# Side-chain replacements in a nanobody designed against a thermonuclease family protein

Target, a thermonuclease family protein or one domain of it: MTDETDLYFYKATVRRVVDGDTVDLDVDLGMKCHVHERIRFNNFDAPETYGVKKDSEEYQRGLAAKIELQTLLPVGREVFVKTFKDKTGKYGRYIAQIFTGGINVGEFMVSSGHEK

Starting nanobody (both chains numbered sequentially): QVQLVESGGGLVQAGGSLRLSCAASGSIFRIVRAGWYRQAPGKERELVAAILETGFTFYADSVKGRFTISRDNAKNTVYLQMNSLKPEDTAVYYCNFRARESISSSGYYVSYWGKGTPVTVSS

This is the structural model for those sequences.
Amino acid sequence: MTDETDLYFYKATVRRVVDGDTVDLDVDLGMKCHVHERIRFNNFDAPETYGVKKDSEEYQRGLAAKIELQTLLPVGREVFVKTFKDKTGKYGRYIAQIFTGGINVGEFMVSSGHEK
Amino acid sequence: QVQLVESGGGLVQAGGSLRLSCAASGSIFRIVRAGWYRQAPGKERELVAAILETGFTFYADSVKGRFTISRDNAKNTVYLQMNSLKPEDTAVYYCNFRARESISSSGYYVSYWGKGTPVTVSS
Repeated sequence: MTDETDLYFYKATVRRVVDGDTVDLDVDLGMKCHVHERIRFNNFDAPETYGVKKDSEEYQRGLAAKIELQTLLPVGREVFVKTFKDKTGKYGRYIAQIFTGGINVGEFMVSSGHEK
Repeated sequence: QVQLVESGGGLVQAGGSLRLSCAASGSIFRIVRAGWYRQAPGKERELVAAILETGFTFYADSVKGRFTISRDNAKNTVYLQMNSLKPEDTAVYYCNFRARESISSSGYYVSYWGKGTPVTVSS
């Protein structure tokens, strides 16, 4: 258990889906330590809904992505999250992959045709 | 325009089986993912099963081993075989396709939803 890929893998609980590729999690770091973090998928980029006309194709695609993600990650769902060292301070978000029910959620979103 | 038509729902006794079908009408070029969702009264819609165009399948934990999703690409149809039904499977079942209408579309996929088919499992 000394491989770096064995690190940064945590149990978490979904607090809310922010948009099609951004999720707020309650991350269990162990040792009675929990943090609330906003994460973005490192392996998936959803169409935008912020600053886009609501009748546009991009808005509708982004809304479809958000709805799908909410369905996979309802509030209270227990998930696993793998975070990556490159937590740039530019945007105040961590990048990660999320796993539920044996599914890599970001890969499922891409394979389902939700990518930007 | 594309419309999805579900069929096969209804009332069934616990332990019974139903087979749902969902067919697309209209011009569809490519379906990258087809799936079934369900929504019970007072609950959030949940993914039940999905099948990618590659044939790879996903199932909710609550239905694994009891439900089987399949698709017939030539007919633009997806099926859900539901065996060993339980009262907690009672819901409206919705078909969903992620697809393009034609090769000349904007190059991205959109969601198409069926109107839903009710399934009631009595004890």

All structures and binding outcomes were computational predictions, and none was measured.

## p.Arg98Trp

Our model suggested that p.Arg98Trp hindered recognition of the target relative to the starting design, the initial baseline. In CDR3, Arg98 had lain against target Ser112 and His114, hydrogen-bonding to His114 and to the backbone of Ser112 and Gly113. The mutant could not be placed reliably. A rigid indole probably could not reproduce the bonds of a guanidinium group.

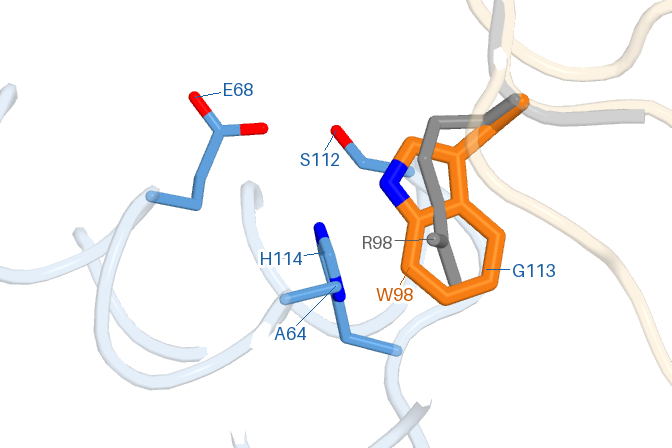
p.Arg98Trp on the earlier pose near target Ser112, Gly113 and His114, with the old side chain gray, the new one orange and target residues blue. Here and below, any dashes link polar atoms that lie close in one sampled model; the text counts only contacts that most of the models share.

## p.Ser106Arg

Modeling suggested that, upon p.Ser106Arg, the binder lost affinity. Ser106 of CDR3 had only grazed target Glu57. Although arginine might have paired with that acid, no dependable complex emerged, and so faint an original contact did not explain the loss.

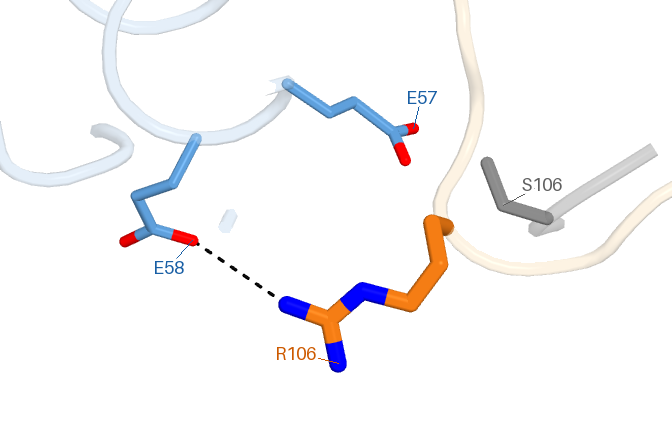
p.Ser106Arg beside target Glu57 and Glu58.

## p.Phe58Leu

The predicted outcome for p.Phe58Leu, compared with the baseline, was a loss. Phe58 of CDR2 had rested on a hydrophobic patch formed by target Ile103 and Phe108. Leucine left the binding mode uncertain, suggesting that hydrophobicity was insufficient without the broad, flat ring.

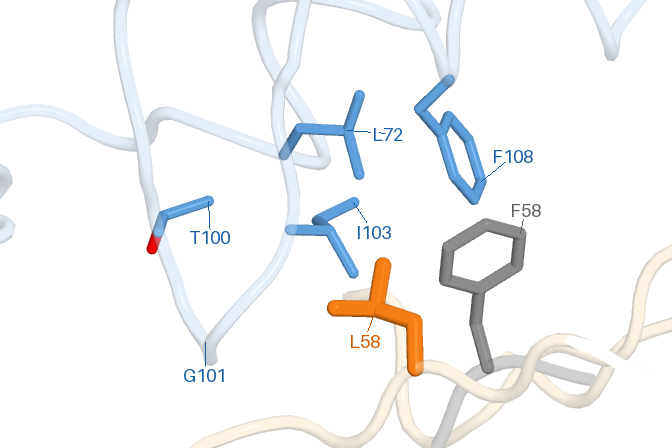
p.Phe58Leu near target Leu72, Ile103 and Phe108.

## p.Leu52Phe

Our model indicated that p.Leu52Phe impaired recognition. Leu52, also in CDR2, had sat against Ser111 on a target helix. No convincing arrangement was found for the mutant, perhaps because an aromatic ring fitted this spot less well than a compact aliphatic group.

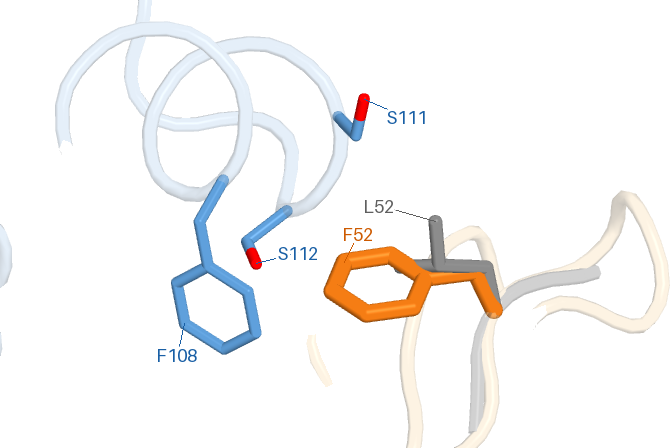
p.Leu52Phe on the earlier pose, with target Phe108, Ser111 and Ser112.

## p.Phe58Gly

With p.Phe58Gly, the binder lost modeled affinity. The replacement removed the whole side chain that had covered target Ile103 and Phe108, and the mutant had no well-defined position on the target. As with leucine, the ring appeared to be missed.

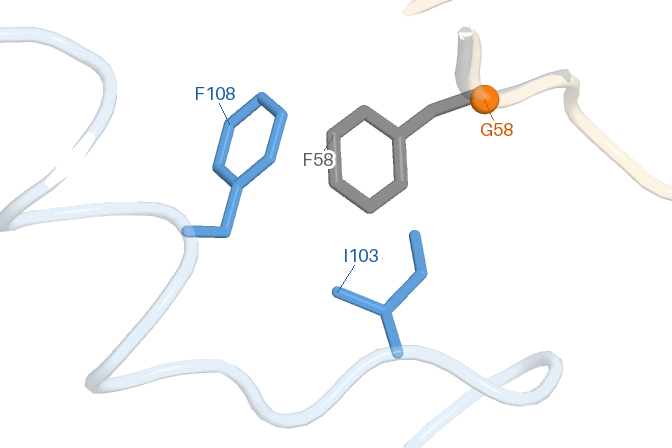
p.Phe58Gly on the earlier pose, facing target Ile103 and Phe108.

## p.Arg98Lys and p.Tyr109Met

Together, p.Arg98Lys and p.Tyr109Met gave a predicted loss against the baseline. These CDR3 positions had supplied the hydrogen bonds around target Ser112 to His114 and, through Tyr109, contact with target Gly113. The mutant's placement was unreliable. Lysine preserves charge but lacks arginine's planar array of donors, although the paired replacements prevented assigning the loss to either.

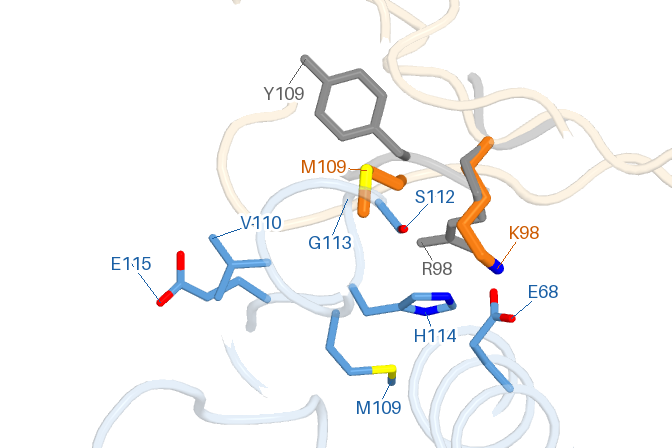
p.Arg98Lys and p.Tyr109Met on the earlier pose, near target Ser112, Gly113 and His114.

## p.Tyr108Leu

Our model suggested that p.Tyr108Leu greatly enhanced recognition, and this mutant became the baseline. Tyr108 of CDR3 had leaned on target Glu57 and Arg61, whereas leucine touched only Glu57, and the nanobody shifted on the target.

Binder Arg33 in CDR1, which already formed a salt bridge with target Glu68, gained contact with target Phe108 and a hydrogen bond to Ser112. Framework Tyr37 reached target Leu72 but gave up its hydrogen bond to Glu68, while binder Arg98 lost its bond to the target Gly113 backbone. The smaller side chain may have let the whole interface settle more favorably.

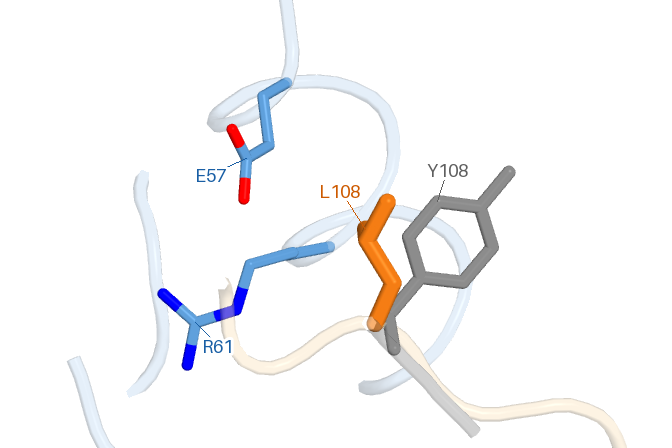
p.Tyr108Leu beside target Glu57 and Arg61, with the old binder laid onto the new pose.

## p.Arg98Ser

Modeling suggested that p.Arg98Ser cost the binder much of its affinity. In the shifted complex, binder Arg98 still bonded to the backbone of target Ser112 and lay against Ser112 and His114. Serine, presumably too short to reach them, yielded no credible complex. Neither a small polar residue nor a large aromatic one had substituted for arginine.

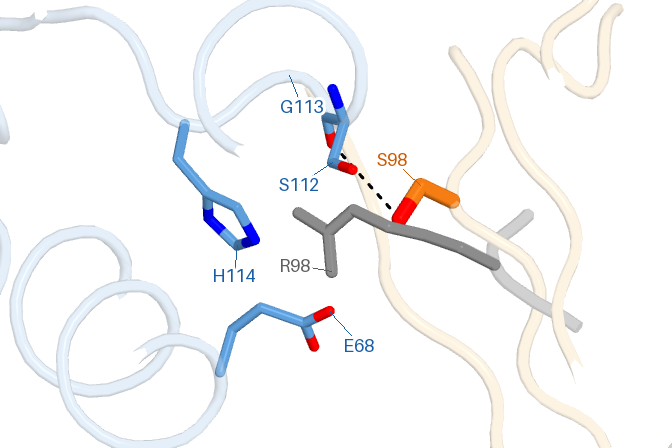
p.Arg98Ser near target Ser112, Gly113 and His114.

## p.Phe58Tyr

The computed outcome for p.Phe58Tyr was a large loss relative to the baseline. Binder Phe58 was by then nestled among target Ile103, Glu107, Phe108 and Ser111. Adding just a hydroxyl left the binding mode unresolved, possibly because this close-fitting, partly hydrophobic site offered it neither room nor a suitable partner.

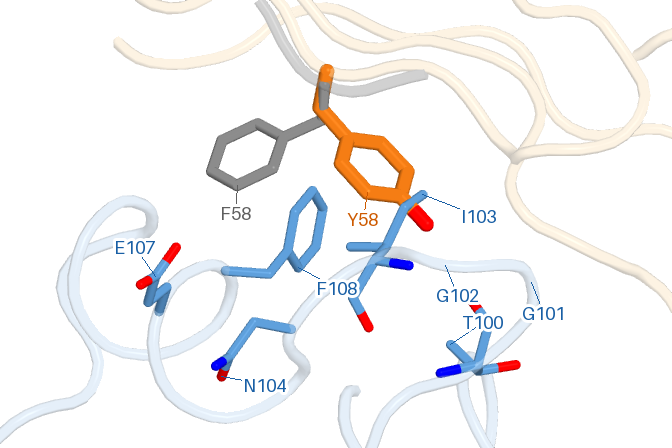
p.Phe58Tyr on the earlier pose, near target Ile103, Glu107 and Phe108.

## p.Arg33Ile, p.Leu52Thr, p.Phe58Tyr and p.Ser106Asn

Our model indicated that combining p.Arg33Ile, p.Leu52Thr, p.Phe58Tyr and p.Ser106Asn severely hindered recognition. Isoleucine could not supply binder Arg33's salt bridge to target Glu68 or its hydrogen bond to Ser112. The other replacements altered residues touching target Ser111, the Phe108 patch and, marginally, Glu57. No trustworthy complex resulted, but since p.Phe58Tyr alone had been strongly unfavorable, little could be inferred about its companions.

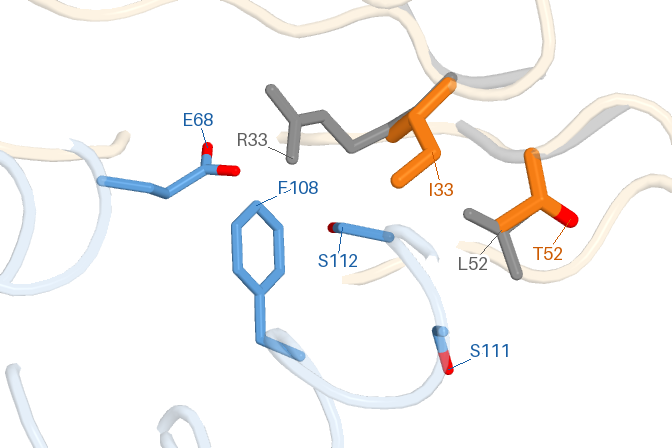
p.Arg33Ile and p.Leu52Thr on the earlier pose, with target Glu68, Phe108, Ser111 and Ser112.

## p.Gly107Arg

Upon p.Gly107Arg, the binder gained predicted affinity, and the mutant became the baseline. Gly107 of CDR3 had scarcely met target Arg61. The arginine used its backbone to hydrogen-bond to target Glu57 and Arg61, lay against Arg61, and bonded to the backbone of target Glu115. These additions apparently outweighed any repulsion from bringing its positive charge close to Arg61.

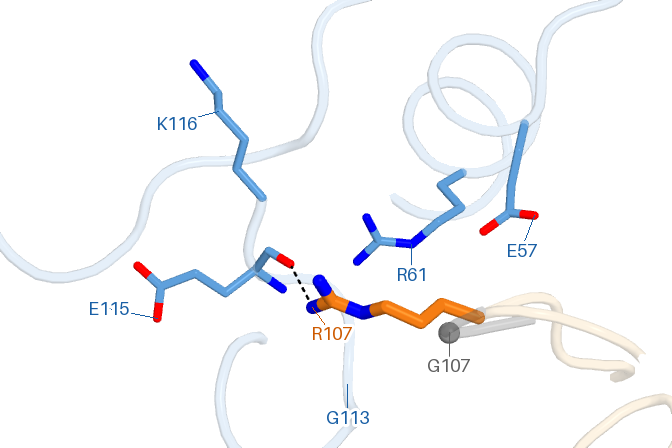
p.Gly107Arg among target Glu57, Arg61 and Glu115.

## p.Leu52Asn

Against this baseline, the modeled outcome for p.Leu52Asn was a large loss. Binder Leu52 had still rested on target Ser111, whereas the mutant could not be positioned with confidence. Asparagine is similar in size but polar, so the contact seemed to depend on a nonpolar surface, even opposite a serine.

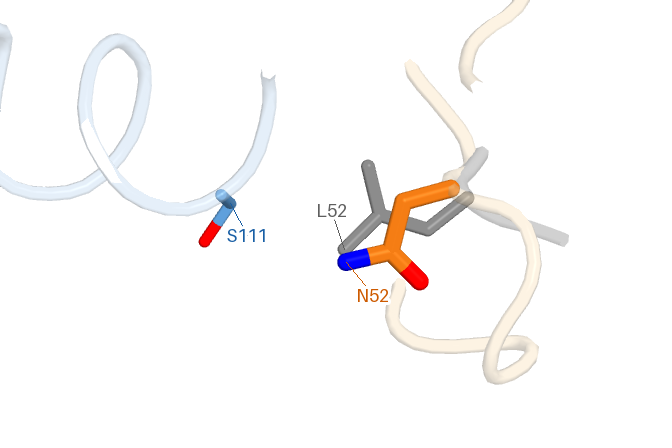
p.Leu52Asn on the earlier pose, facing target Ser111.

## p.Val32Ile and p.Tyr109Phe

Our model suggested that p.Val32Ile with p.Tyr109Phe enhanced recognition, and both were carried forward. In CDR1, Val32 had made no consistent contact, but the longer isoleucine reached target Ser112. Binder Tyr109 had only brushed target Gly113, and phenylalanine made no lasting contact. Binder Leu108 also came to rest on target Arg61. Closer packing was a plausible cause, although neither replacement was tested alone.

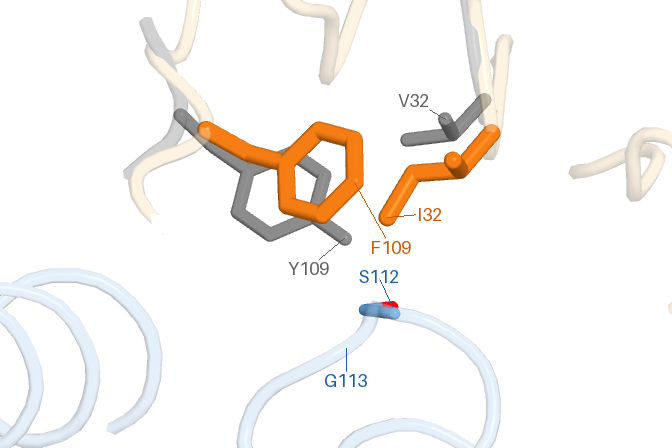
p.Val32Ile and p.Tyr109Phe near target Ser112 and Gly113.

## p.Leu52Ile and p.Ser106Pro

Modeling suggested that, with p.Leu52Ile and p.Ser106Pro, the binder roughly retained its affinity, and the baseline was kept. Isoleucine preserved the contact with target Ser111, consistent with an aliphatic preference, while proline forfeited the hydrogen bond that binder Ser106 by then made to target Glu57. Binder Phe109 gained contact with target Gly113, but binder Tyr37 and Ala50 parted from target Leu72 and Phe108, respectively. These changes may have offset one another.

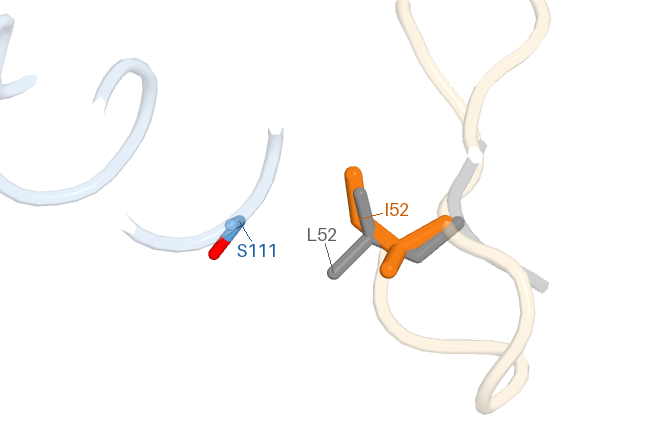
p.Leu52Ile against target Ser111.

## p.Leu52Ser and p.Phe58Trp

The predicted outcome for p.Leu52Ser with p.Phe58Trp was a large loss from the baseline. Serine kept the contact with target Ser111, hydrogen-bonded to it and also touched Phe108. Tryptophan remained on target Phe108 but exchanged Glu107 and Ser111 for Leu72 and Arg77.

The nanobody moved, bringing its Leu47 onto target Thr71 and its Phe56 onto target Glu107 and Ser111. However, binder Arg33 lost its contact with target Phe108 and its bond to Ser112, and binder Tyr37 left target Thr71. The new contacts evidently did not compensate, though the separate roles of the two replacements remained unknown.

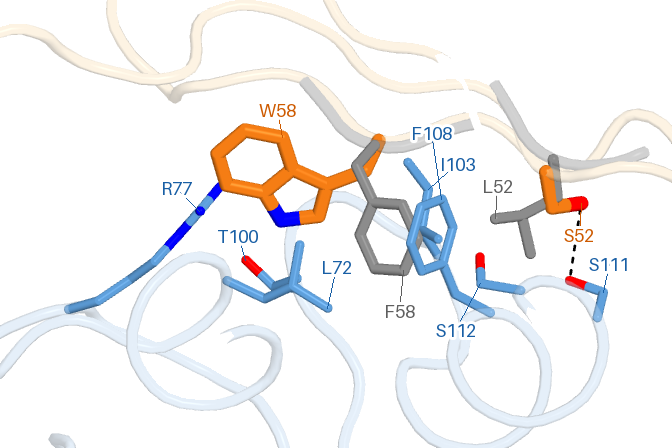
p.Phe58Trp and p.Leu52Ser near target Leu72, Arg77, Phe108 and Ser111, with the old binder laid onto the new pose.

## p.Leu52Ile, p.Phe56Lys, p.Thr57Ile and p.Ser105His

Our model indicated that p.Leu52Ile, p.Phe56Lys, p.Thr57Ile and p.Ser105His together improved recognition, and all four entered the baseline. Binder Ile52 maintained the contact with target Ser111. In CDR2, Phe56 had lacked a stable partner, whereas lysine formed a salt bridge with target Glu107. Binder positions 57 and 105 made no persistent contact before or after, and binder Arg98 lost a hydrogen bond to target His114. The new charge pair was the most apparent explanation, but it was not isolated.

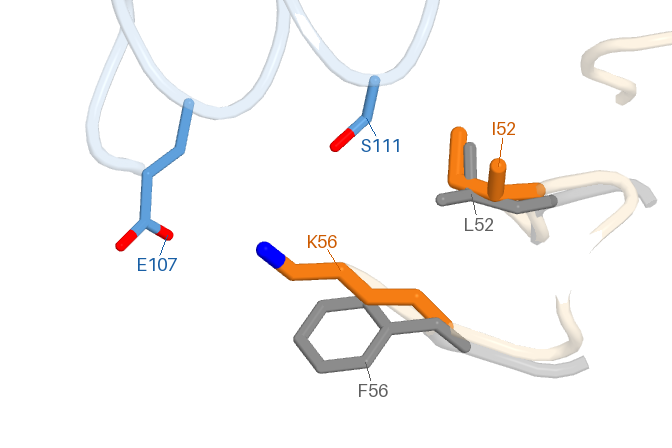
p.Leu52Ile and p.Phe56Lys beside target Glu107 and Ser111.

## p.Lys56Arg

Upon p.Lys56Arg, the binder's computed affinity stayed about the same, so lysine was retained. Arginine preserved the salt bridge with target Glu107 and also lay against that residue. The extra contact brought no evident benefit, suggesting that either positive side chain could serve.

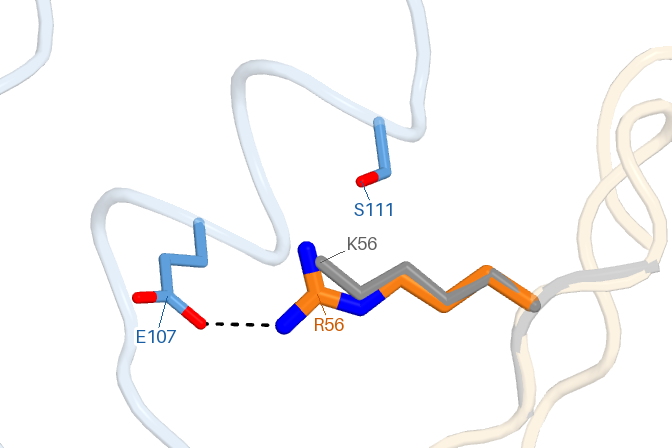
p.Lys56Arg near target Glu107 and Ser111.

## p.Ile32Met, p.Arg33Tyr, p.Phe58His and p.Arg107Gln

Relative to the baseline, p.Ile32Met, p.Arg33Tyr, p.Phe58His and p.Arg107Gln produced a large predicted loss. Binder Ile32 had only skimmed target Ser111 to Gly113, but binder Arg33 and Arg107 had formed salt bridges with target Glu68 and Glu57, respectively. The mutant lacked both charges, placed a more polar ring at the target Phe108 patch, and gave no reliable complex. Any of these changes could have contributed.

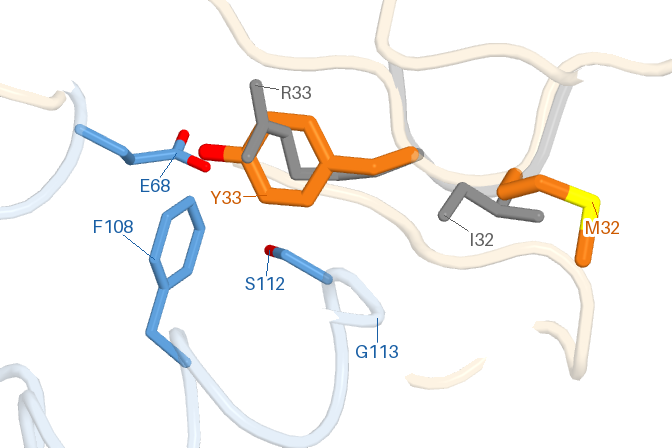
p.Arg33Tyr and p.Ile32Met on the earlier pose, with target Glu68, Phe108, Ser112 and Gly113.

## The final design and the target's preferences

The best design carried p.Val32Ile, p.Leu52Ile, p.Phe56Lys, p.Thr57Ile, p.Ser105His, p.Gly107Arg, p.Tyr108Leu and p.Tyr109Phe. It was predicted to bind far better than the starting nanobody, with a confidently modeled interface.

Final sequence: QVQLVESGGGLVQAGGSLRLSCAASGSIFRIIRAGWYRQAPGKERELVAAIIETGKIFYADSVKGRFTISRDNAKNTVYLQMNSLKPEDTAVYYCNFRARESISHSRLFVSYWGKGTPVTVSS

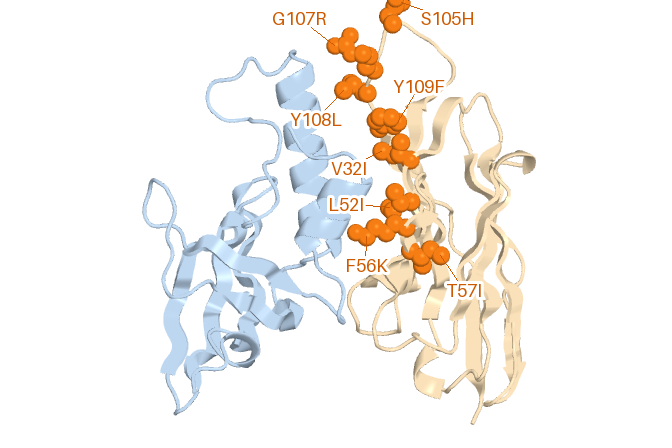
The final complex, with the target pale blue, the binder pale orange and side chains differing from the start as orange spheres.

The predictions favored a closely fitted nonpolar center. Binder position 58 needed phenylalanine against target Glu107, Phe108 and Ser111, and position 52 suited leucine or isoleucine against Ser111. At binder position 108, leucine was much preferred to tyrosine along the target helix bearing Glu57, Gln60 and Arg61. The framework extended the interface, with Leu47 on target Leu72, Ile103 and Phe108, Tyr37 and Trp113 on target Thr71, and Glu44, Arg45 and Asp61 meeting target Pro74, Arg77 and Gly101, respectively. These framework positions were never varied.

Around this center, the predictions favored positive side chains facing the target's acids: binder Arg33 at Glu68, Lys56 or Arg56 at Glu107, and Arg107 at Glu57. Of these, only Arg107 was shown to help as a single replacement, and Arg33 was changed only in combinations. Binder position 98 favored arginine, which reached the backbone of target Ser112 and lay against His114.

The predictions argued against replacing binder Arg98, against shrinking, enlarging or adding polarity to Phe58, and against aromatic or polar residues at position 52. Positive charge also had to be well placed, since arginine was favored at binder position 107 but had been disfavored at the adjacent position 106 in the starting design.